# Fitting a minibinder to a sigma factor helix

How can a small protein grip a helical surface that mixes greasy side chains with polar and charged ones? Burying nonpolar groups is favorable, but any polar group covered along the way gives up water and needs a new partner. Here an 82-residue minibinder faces that problem on a sigma-70 family RNA polymerase sigma factor from Bacillota.

Target sequence: MKLITSYRDLLSEIDIYNTRLENLERELYGVERIKHTHKIDLDRYVDRHTKIVNEMASIRAIIEDKEQSQKEILDKINKLEGLEYKIAYKRFIEGKTHNEIAKEVGYTEQYIRKIFCKRVNKESTHMQKTM

Starting binder: DDEKDLARIRRIYRKLKNFVYNALNGSNKSKIYYVRSLSPLIPLFSDFIEEVATNPEIKKEGERFVEELKEDIKFLKELIKQ

Here is the predicted structure of the unmutated complex.
Amino acid sequence: MKLITSYRDLLSEIDIYNTRLENLERELYGVERIKHTHKIDLDRYVDRHTKIVNEMASIRAIIEDKEQSQKEILDKINKLEGLEYKIAYKRFIEGKTHNEIAKEVGYTEQYIRKIFCKRVNKESTHMQKTM
Amino acid sequence: DDEKDLARIRRIYRKLKNFVYNALNGSNKSKIYYVRSLSPLIPLFSDFIEEVATNPEIKKEGERFVEELKEDIKFLKELIKQ
């Protein structure tokens, strides 16, 4: 189950980092607003402005690295075809149980588990080795 | 005084050049943040030089710094297009 945990953990982490970016954007707006009301000490303004932007860039790099990891997971799932693809996507990306998958695709849970354990789970383990 | 004015102008220039250096080392998506930030900072720096530099030679040096930063922005924009 490491692949399911890894993908959904990446989603949560990206959401947290995007929230931090939004907070930094608000802080930057506040710094920029100050210049409208007084003669600016440009030296101090540059320090504050560039510090915030440098932090935003650092967070963007973290997000990009996590998004690349998600893309690699999706690319490996996308090499599967037909029912195997549907099971893998619903299991690993959507986080559904084998019972839920069986109901949605019109097979028995036992059949879905067999395909998952024999073919799809093997691809997940192989994907971890190559990541 | 002239030495203090030039020192202030050079200090701000060094900060902006360091910011350009960070932009060059950043990812392409992050370069957009730097270009958006630098574009309004350069006119502010130019206005600062006009305000503080009463000596024509200091003003000329400050104007040269501004032109170098404008060239840096053009280069960053070209890298983003790639």

All structures and binding changes here are computational predictions, not measurements. Each step makes substitutions in the incumbent, the best binder so far, and is compared with it.

## Step 1

Do leucine in place of Arg11, phenylalanine in place of Leu16 and methionine in place of Ser30 bring a gain in affinity? No, predicted affinity drops sharply.

The variant has no reliable placement on the target. Leucine cannot keep the first helix's Arg11 salt bridge to target Asp43, and the other two substitutions add bulk against target Val46 and Ala57. Any of these could be responsible.

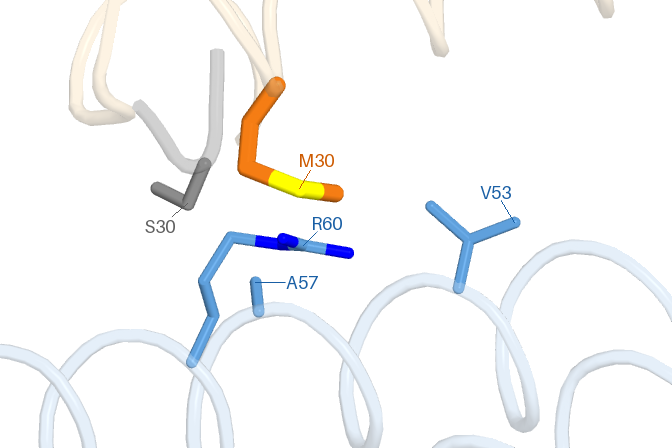
Methionine in place of Ser30 near target Val53, Ala57 and Arg60, with the old side chain gray, the new one orange and target residues blue. Here and below, any dashes link polar atoms that lie close in one sampled model; only those that persist from model to model count as bonds in the text.

## Step 2

How does alanine in place of Ser30 compare with the incumbent? It outperforms it in predicted affinity.

Both side chains pack against target Ala57 from the binder's second helix. Alanine probably suits this nonpolar contact because it has no hydroxyl to bury, and it also favors helix formation. Ala30 is carried forward.

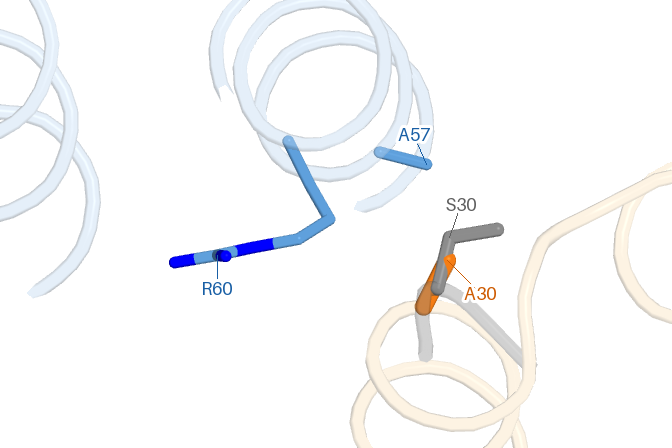
Alanine in place of Ser30, with target Ala57 and Arg60.

## Step 3

Would methionine in place of Phe19, leucine in place of Ser27 and isoleucine in place of Tyr34 disrupt binding? Yes, predicted binding is severely disrupted.

In the incumbent, Phe19 covers target Thr50, Val53 and Asn54, while Tyr34 covers target Val53, Asn54 and Ala57. Tyr34 also hydrogen-bonds to Asn54, and the loop's Ser27 to target Glu64. Two rings and two hydroxyls disappear together, and no convincing complex emerges.

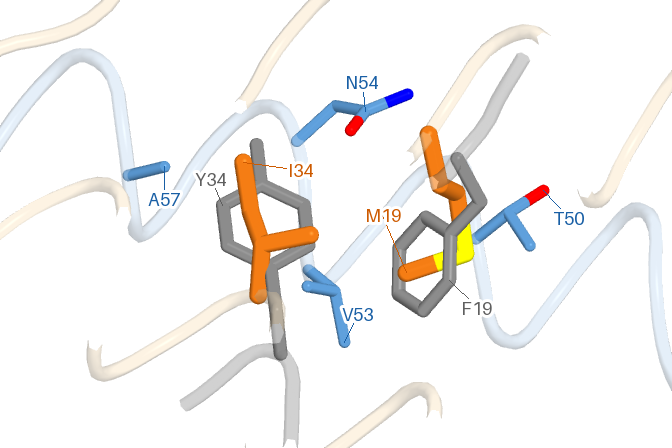
Methionine in place of Phe19 and isoleucine in place of Tyr34, with target Thr50, Val53, Asn54 and Ala57.

## Step 4

What is expected from lysine in place of Ser27, tryptophan in place of Tyr34 and threonine in place of Ser37? Probably much weaker binding.

Lys27 loses the bond to target Glu64 and only grazes Asp65. Thr37 packs on target His49 and Val53 without serine's hydrogen bond to His49. Trp34 still bonds to target Asn54, but binder Asn22 no longer does. The polar network thins, though no single substitution can be blamed.

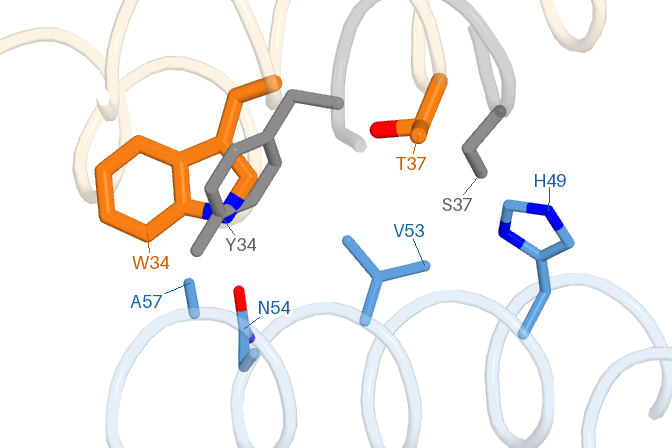
Tryptophan in place of Tyr34 and threonine in place of Ser37, with target His49, Val53, Asn54 and Ala57.

## Step 5

Do aspartate in place of Lys15, valine in place of Ala30 and glycine in place of Tyr33 make the binder stickier? No, it is predicted to be far less sticky.

Lys15 bridges target Asp43 and Asp47, whereas aspartate brings a like charge close to Asp47. Val30 only brushes target Ala57 and Glu64, and glycine abandons tyrosine's packing on target Met56 and Arg60. Repulsion and lost packing may both contribute.

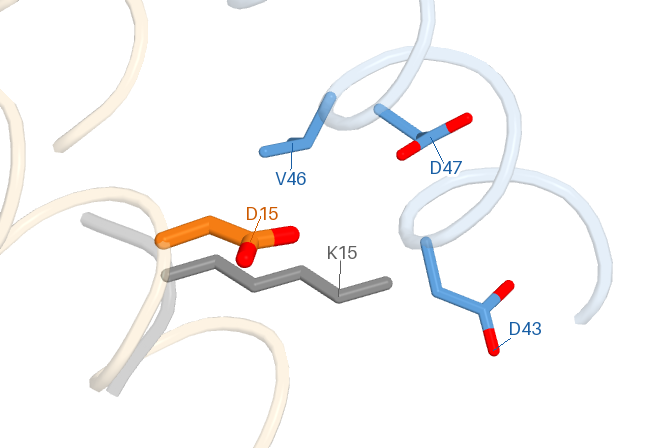
Aspartate in place of Lys15, with target Asp43, Val46 and Asp47.

## Step 6

Is leucine in place of Tyr34 enhancing, neutral or detrimental? Strongly detrimental to predicted affinity.

This substitution alone leaves the binder without a dependable pose. Leucine is hydrophobic, but offers neither a flat ring over target Val53 and Ala57 nor a hydrogen bond to Asn54. Since the tryptophan variant kept that bond and still fared badly, shape may matter too.

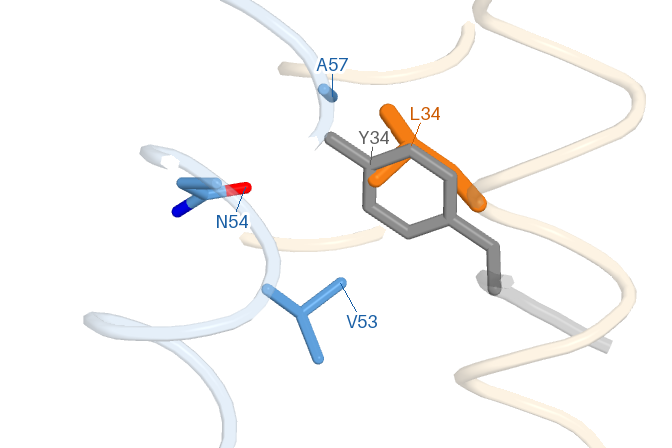
Leucine in place of Tyr34, with target Val53, Asn54 and Ala57.

## Step 7

Is affinity gained with alanine in place of Arg11, alanine in place of Phe19 and methionine in place of Phe45? No, predicted affinity falls.

Ala11 gives up the salt bridge to target Asp43, and binder Lys15 loses its own bridge to that residue. Ala19 hardly reaches target Asn54, and Met45 only skims target Leu42. New packing elsewhere, including binder Ile12 on target Val46, apparently cannot compensate.

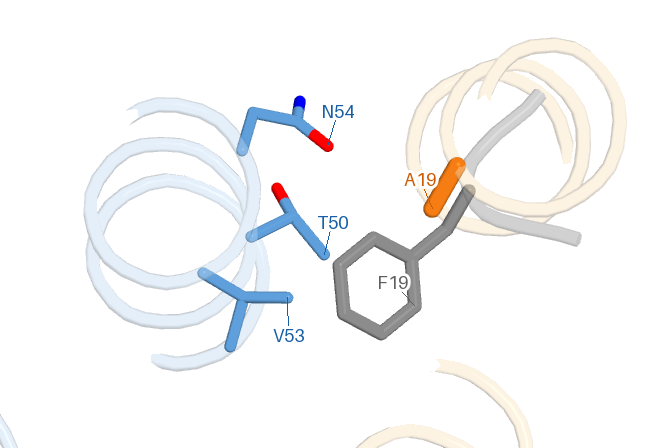
Alanine in place of Phe19, with target Thr50, Val53 and Asn54.

## Step 8

How does a variant with arginine in place of Lys15, arginine in place of Lys29 and phenylalanine in place of Tyr34 compare? It falls far short of the incumbent in predicted affinity.

All three substitutions are conservative, yet the binder finds no trustworthy pose. Phenylalanine lacks the hydroxyl for bonding to target Asn54, which makes it a suspect. The bulkier arginines, facing target Asp43 and Asp47 at one site and Arg60 at the other, cannot be excluded.

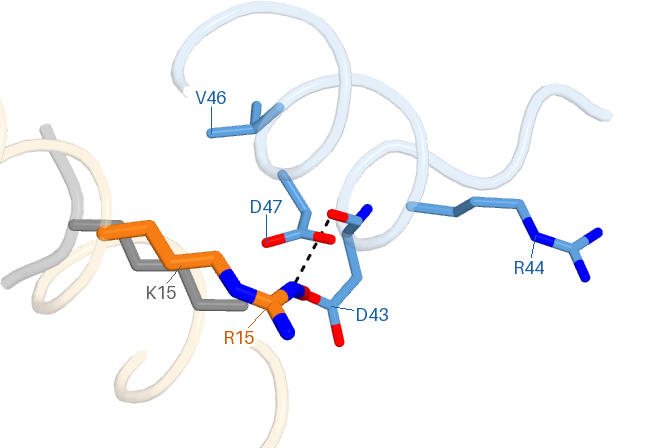
Arginine in place of Lys15, with target Asp43, Arg44, Val46 and Asp47.

## Step 9

Would alanine in place of Ser37 disrupt binding? No, predicted binding looks undisturbed.

The hydrogen bond to target His49 gives way to packing on target Val53. Either the bond is worth little or the new contact repays it. The incumbent keeps Ser37.

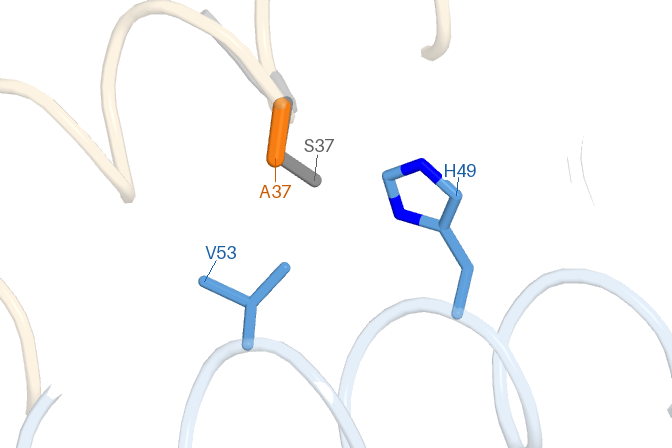
Alanine in place of Ser37, with target His49 and Val53.

## Step 10

What is the expected outcome of glutamate in place of Arg8, lysine in place of Arg11 and histidine in place of Phe48? Probably unchanged binding.

Lys11 preserves the salt bridge to target Asp43, and His48 still packs on target Leu42. Position 8, previously without a steady contact, now puts a negative charge near target Asp41, at no evident net cost. None of the three is adopted here.

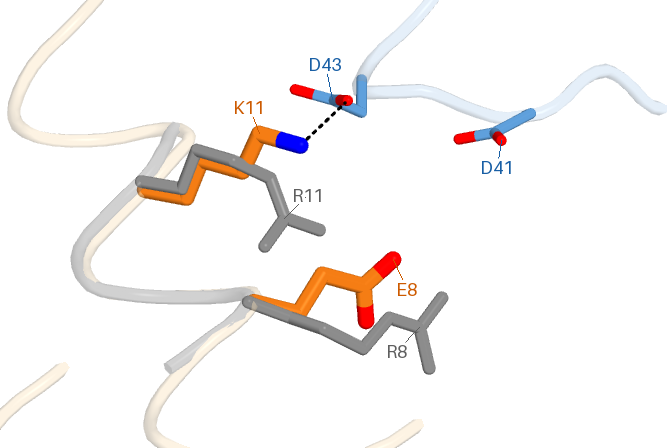
Lysine in place of Arg11 and glutamate in place of Arg8, with target Asp41 and Asp43.

## Step 11

Does isoleucine in place of Phe45 make the binder stickier? No, it is predicted to be about equally sticky.

Isoleucine makes only slight contact with target Leu42, and binder Leu44 loses its hold there too. Binder Arg8 takes over from Lys15 in pairing with target Asp43. This end of the interface seems able to rearrange, and Phe45 stays.

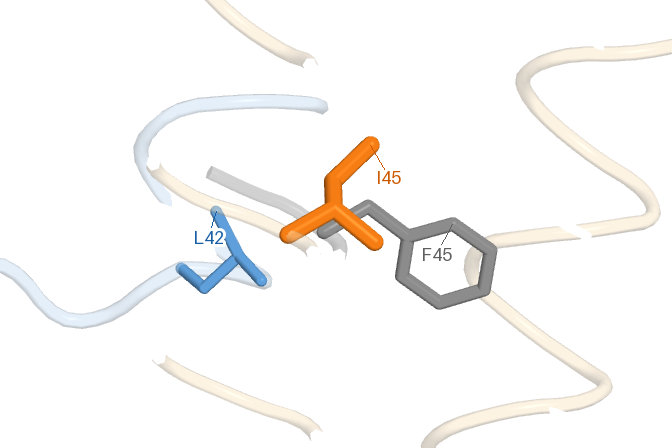
Isoleucine in place of Phe45, with target Leu42.

## Step 12

Would glycine in place of Leu41 be enhancing, neutral or detrimental? Highly detrimental, according to the prediction.

Leu41 rests against target Tyr45. Glycine removes that hydrophobic contact and may also loosen the second helix, and the variant cannot be placed with confidence.

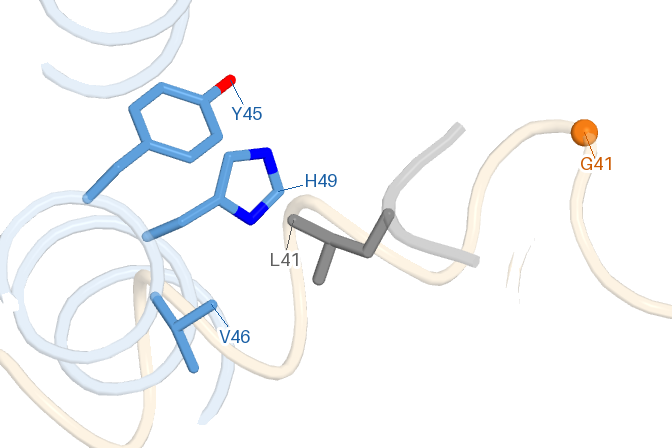
Glycine in place of Leu41, laid onto the incumbent's pose, with target Tyr45, Val46 and His49.

## Step 13

Do proline in place of Asn22, aspartate in place of Tyr33 and glycine in place of Ser37 raise affinity? No, they greatly reduce predicted affinity.

The original side chains bond to target Asn54, pack on target Met56 and Arg60, and bond to target His49, respectively. Proline and glycine also tend to destabilize helices, and each helix receives one. No credible pose results, so aspartate's own effect cannot be read.

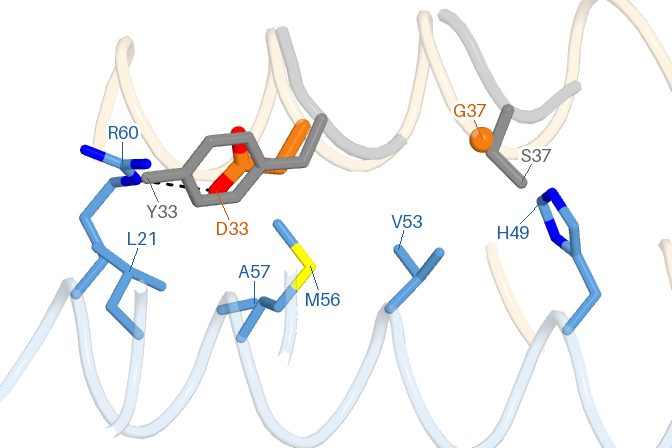
Aspartate in place of Tyr33 and glycine in place of Ser37, with target His49, Val53, Met56 and Arg60.

## Step 14

How does glutamate in place of Leu41 measure up to the incumbent? Its predicted affinity falls well short, by a large margin.

The binder's placement is uncertain. Glutamate is far kinder to helices than glycine, so the similar result suggests that the shared problem is losing a nonpolar side chain against target Tyr45.

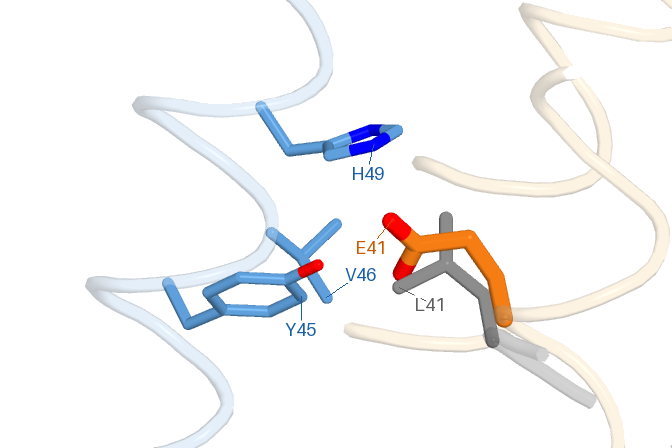
Glutamate in place of Leu41, with target Tyr45, Val46 and His49.

## Step 15

Would aspartate in place of Phe19, valine in place of Ser27 and tryptophan in place of Tyr33 disrupt binding? Yes, predicted binding weakens.

Val27 trades its hydrogen bond for packing on target Arg60, Ala61 and Glu64, and Trp33 extends tyrosine's reach to target Leu21 and Ala57. Asp19 bonds to target Thr50 but leaves Val53 and Asn54. The added packing may be too little to offset those losses.

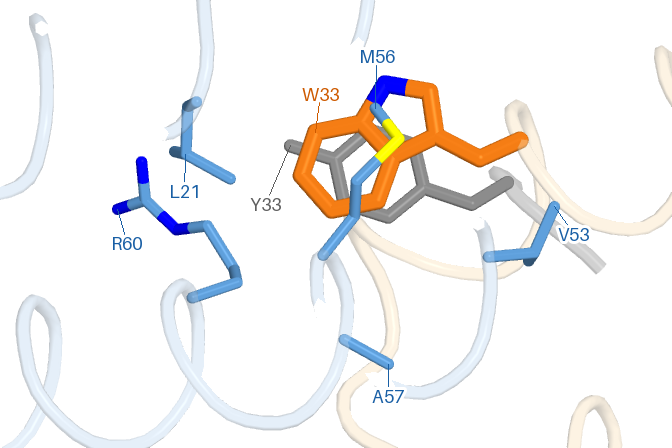
Tryptophan in place of Tyr33, with target Leu21, Met56, Ala57 and Arg60.

## Step 16

What should be expected of histidine in place of Phe19? Probably greatly diminished binding.

Histidine gains a hydrogen bond to target Thr50 but, like aspartate, stops packing on Val53 and Asn54. Broad nonpolar coverage seems to matter more than that bond. The contacts do not explain why this variant fares worse than those carrying alanine or aspartate here.

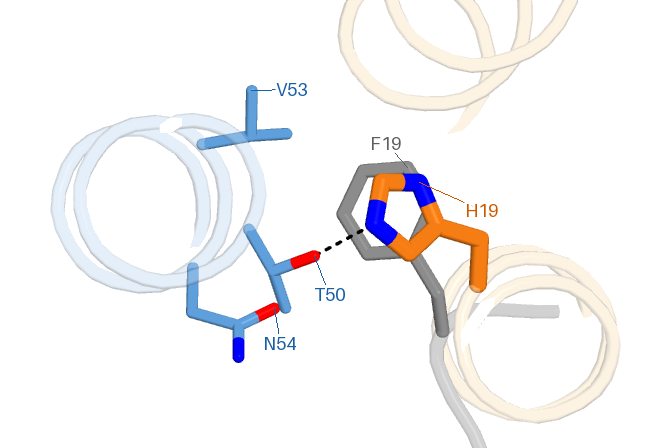
Histidine in place of Phe19, with target Thr50, Val53 and Asn54.

## Step 17

Do lysine in place of Arg11, aspartate in place of Tyr33 and isoleucine in place of Pro40 make the binder stickier? Yes, it is predicted to be stickier.

Lys11 keeps the bridge to target Asp43, while Asp33 exchanges packing on target Met56 and Arg60 for a salt bridge to Arg60. Ile40 packs on target Glu32, where proline made no steady contact, and may regularize the helix. Binder Arg36 now pairs with Glu32, and Leu41 also reaches target His49. The credit cannot be divided, and all three substitutions are carried forward.

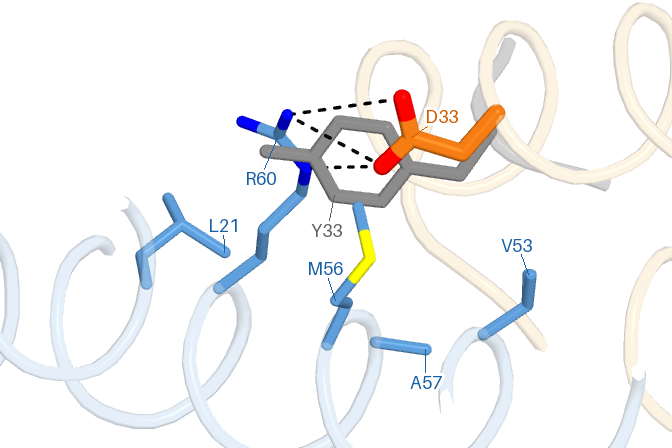
Aspartate in place of Tyr33, with target Met56, Ala57 and Arg60.

## Step 18

Is the effect of arginine in place of Lys29 enhancing, neutral or detrimental? Neutral for predicted affinity.

Both long, positive side chains pack against target Arg60, so little changes and Lys29 stays. This hints that the trouble in step 8 lay in the other two substitutions, although the incumbent has changed since then.

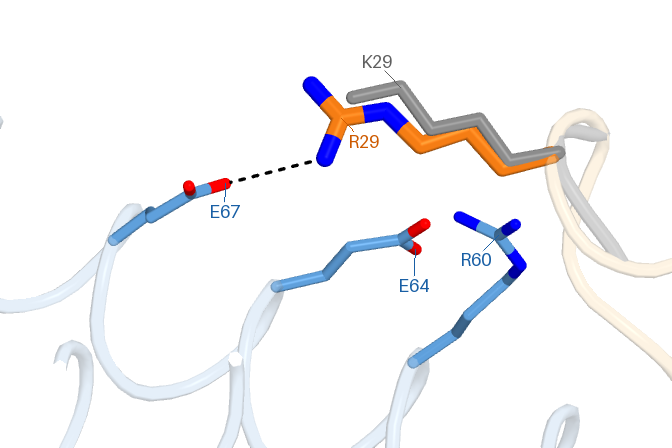
Arginine in place of Lys29, with target Arg60, Glu64 and Glu67.

## What this target asks of a binder

The best design comes from step 17 and differs from the start by Lys11, Ala30, Asp33 and Ile40. Its interface is confidently modelled, and its predicted binding is far better than the starting binder's.

Final binder: DDEKDLARIRKIYRKLKNFVYNALNGSNKAKIDYVRSLSILIPLFSDFIEEVATNPEIKKEGERFVEELKEDIKFLKELIKQ

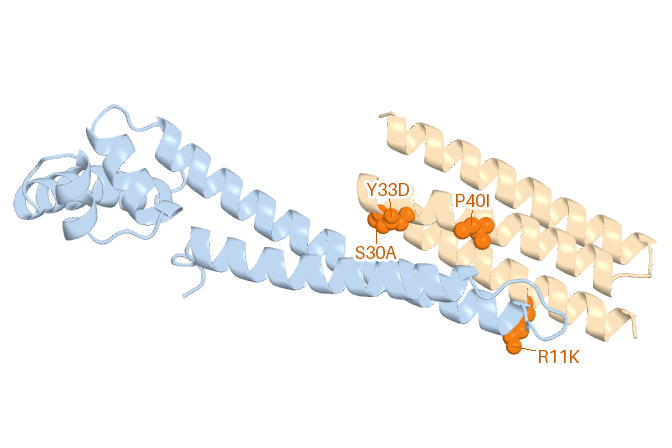
The whole final complex, with the target pale blue, the binder pale orange and side chains that differ from the start as orange spheres.

The predictions favor three anchors, each supported by single substitutions. Phe19 lays a nonpolar ring over target Thr50, Val53 and Asn54. Tyr34 packs on target Val53 and Ala57 while bonding to Asn54. Leu41 supplies a hydrophobic side chain against target Tyr45 and His49. Near these, small, nonpolar Ala30 is preferred to serine against target Ala57.

Complementary charges appear favored around this core, though the evidence comes from combined substitutions. Binder Lys11 and Lys15 meet target Asp43 and Asp47, binder Asp33 meets target Arg60, and binder Arg36 meets target Glu32, which Ile40 also touches. Binder positions 29, 37, 45 and 48 tolerate the alternatives arginine, alanine, isoleucine and histidine, respectively.

The predictions argue against replacing Tyr34, shrinking Phe19 or making it polar, and putting glycine or an acid at position 41. More tentatively, they discourage an acid at position 15 and new prolines or glycines within the binder's helices.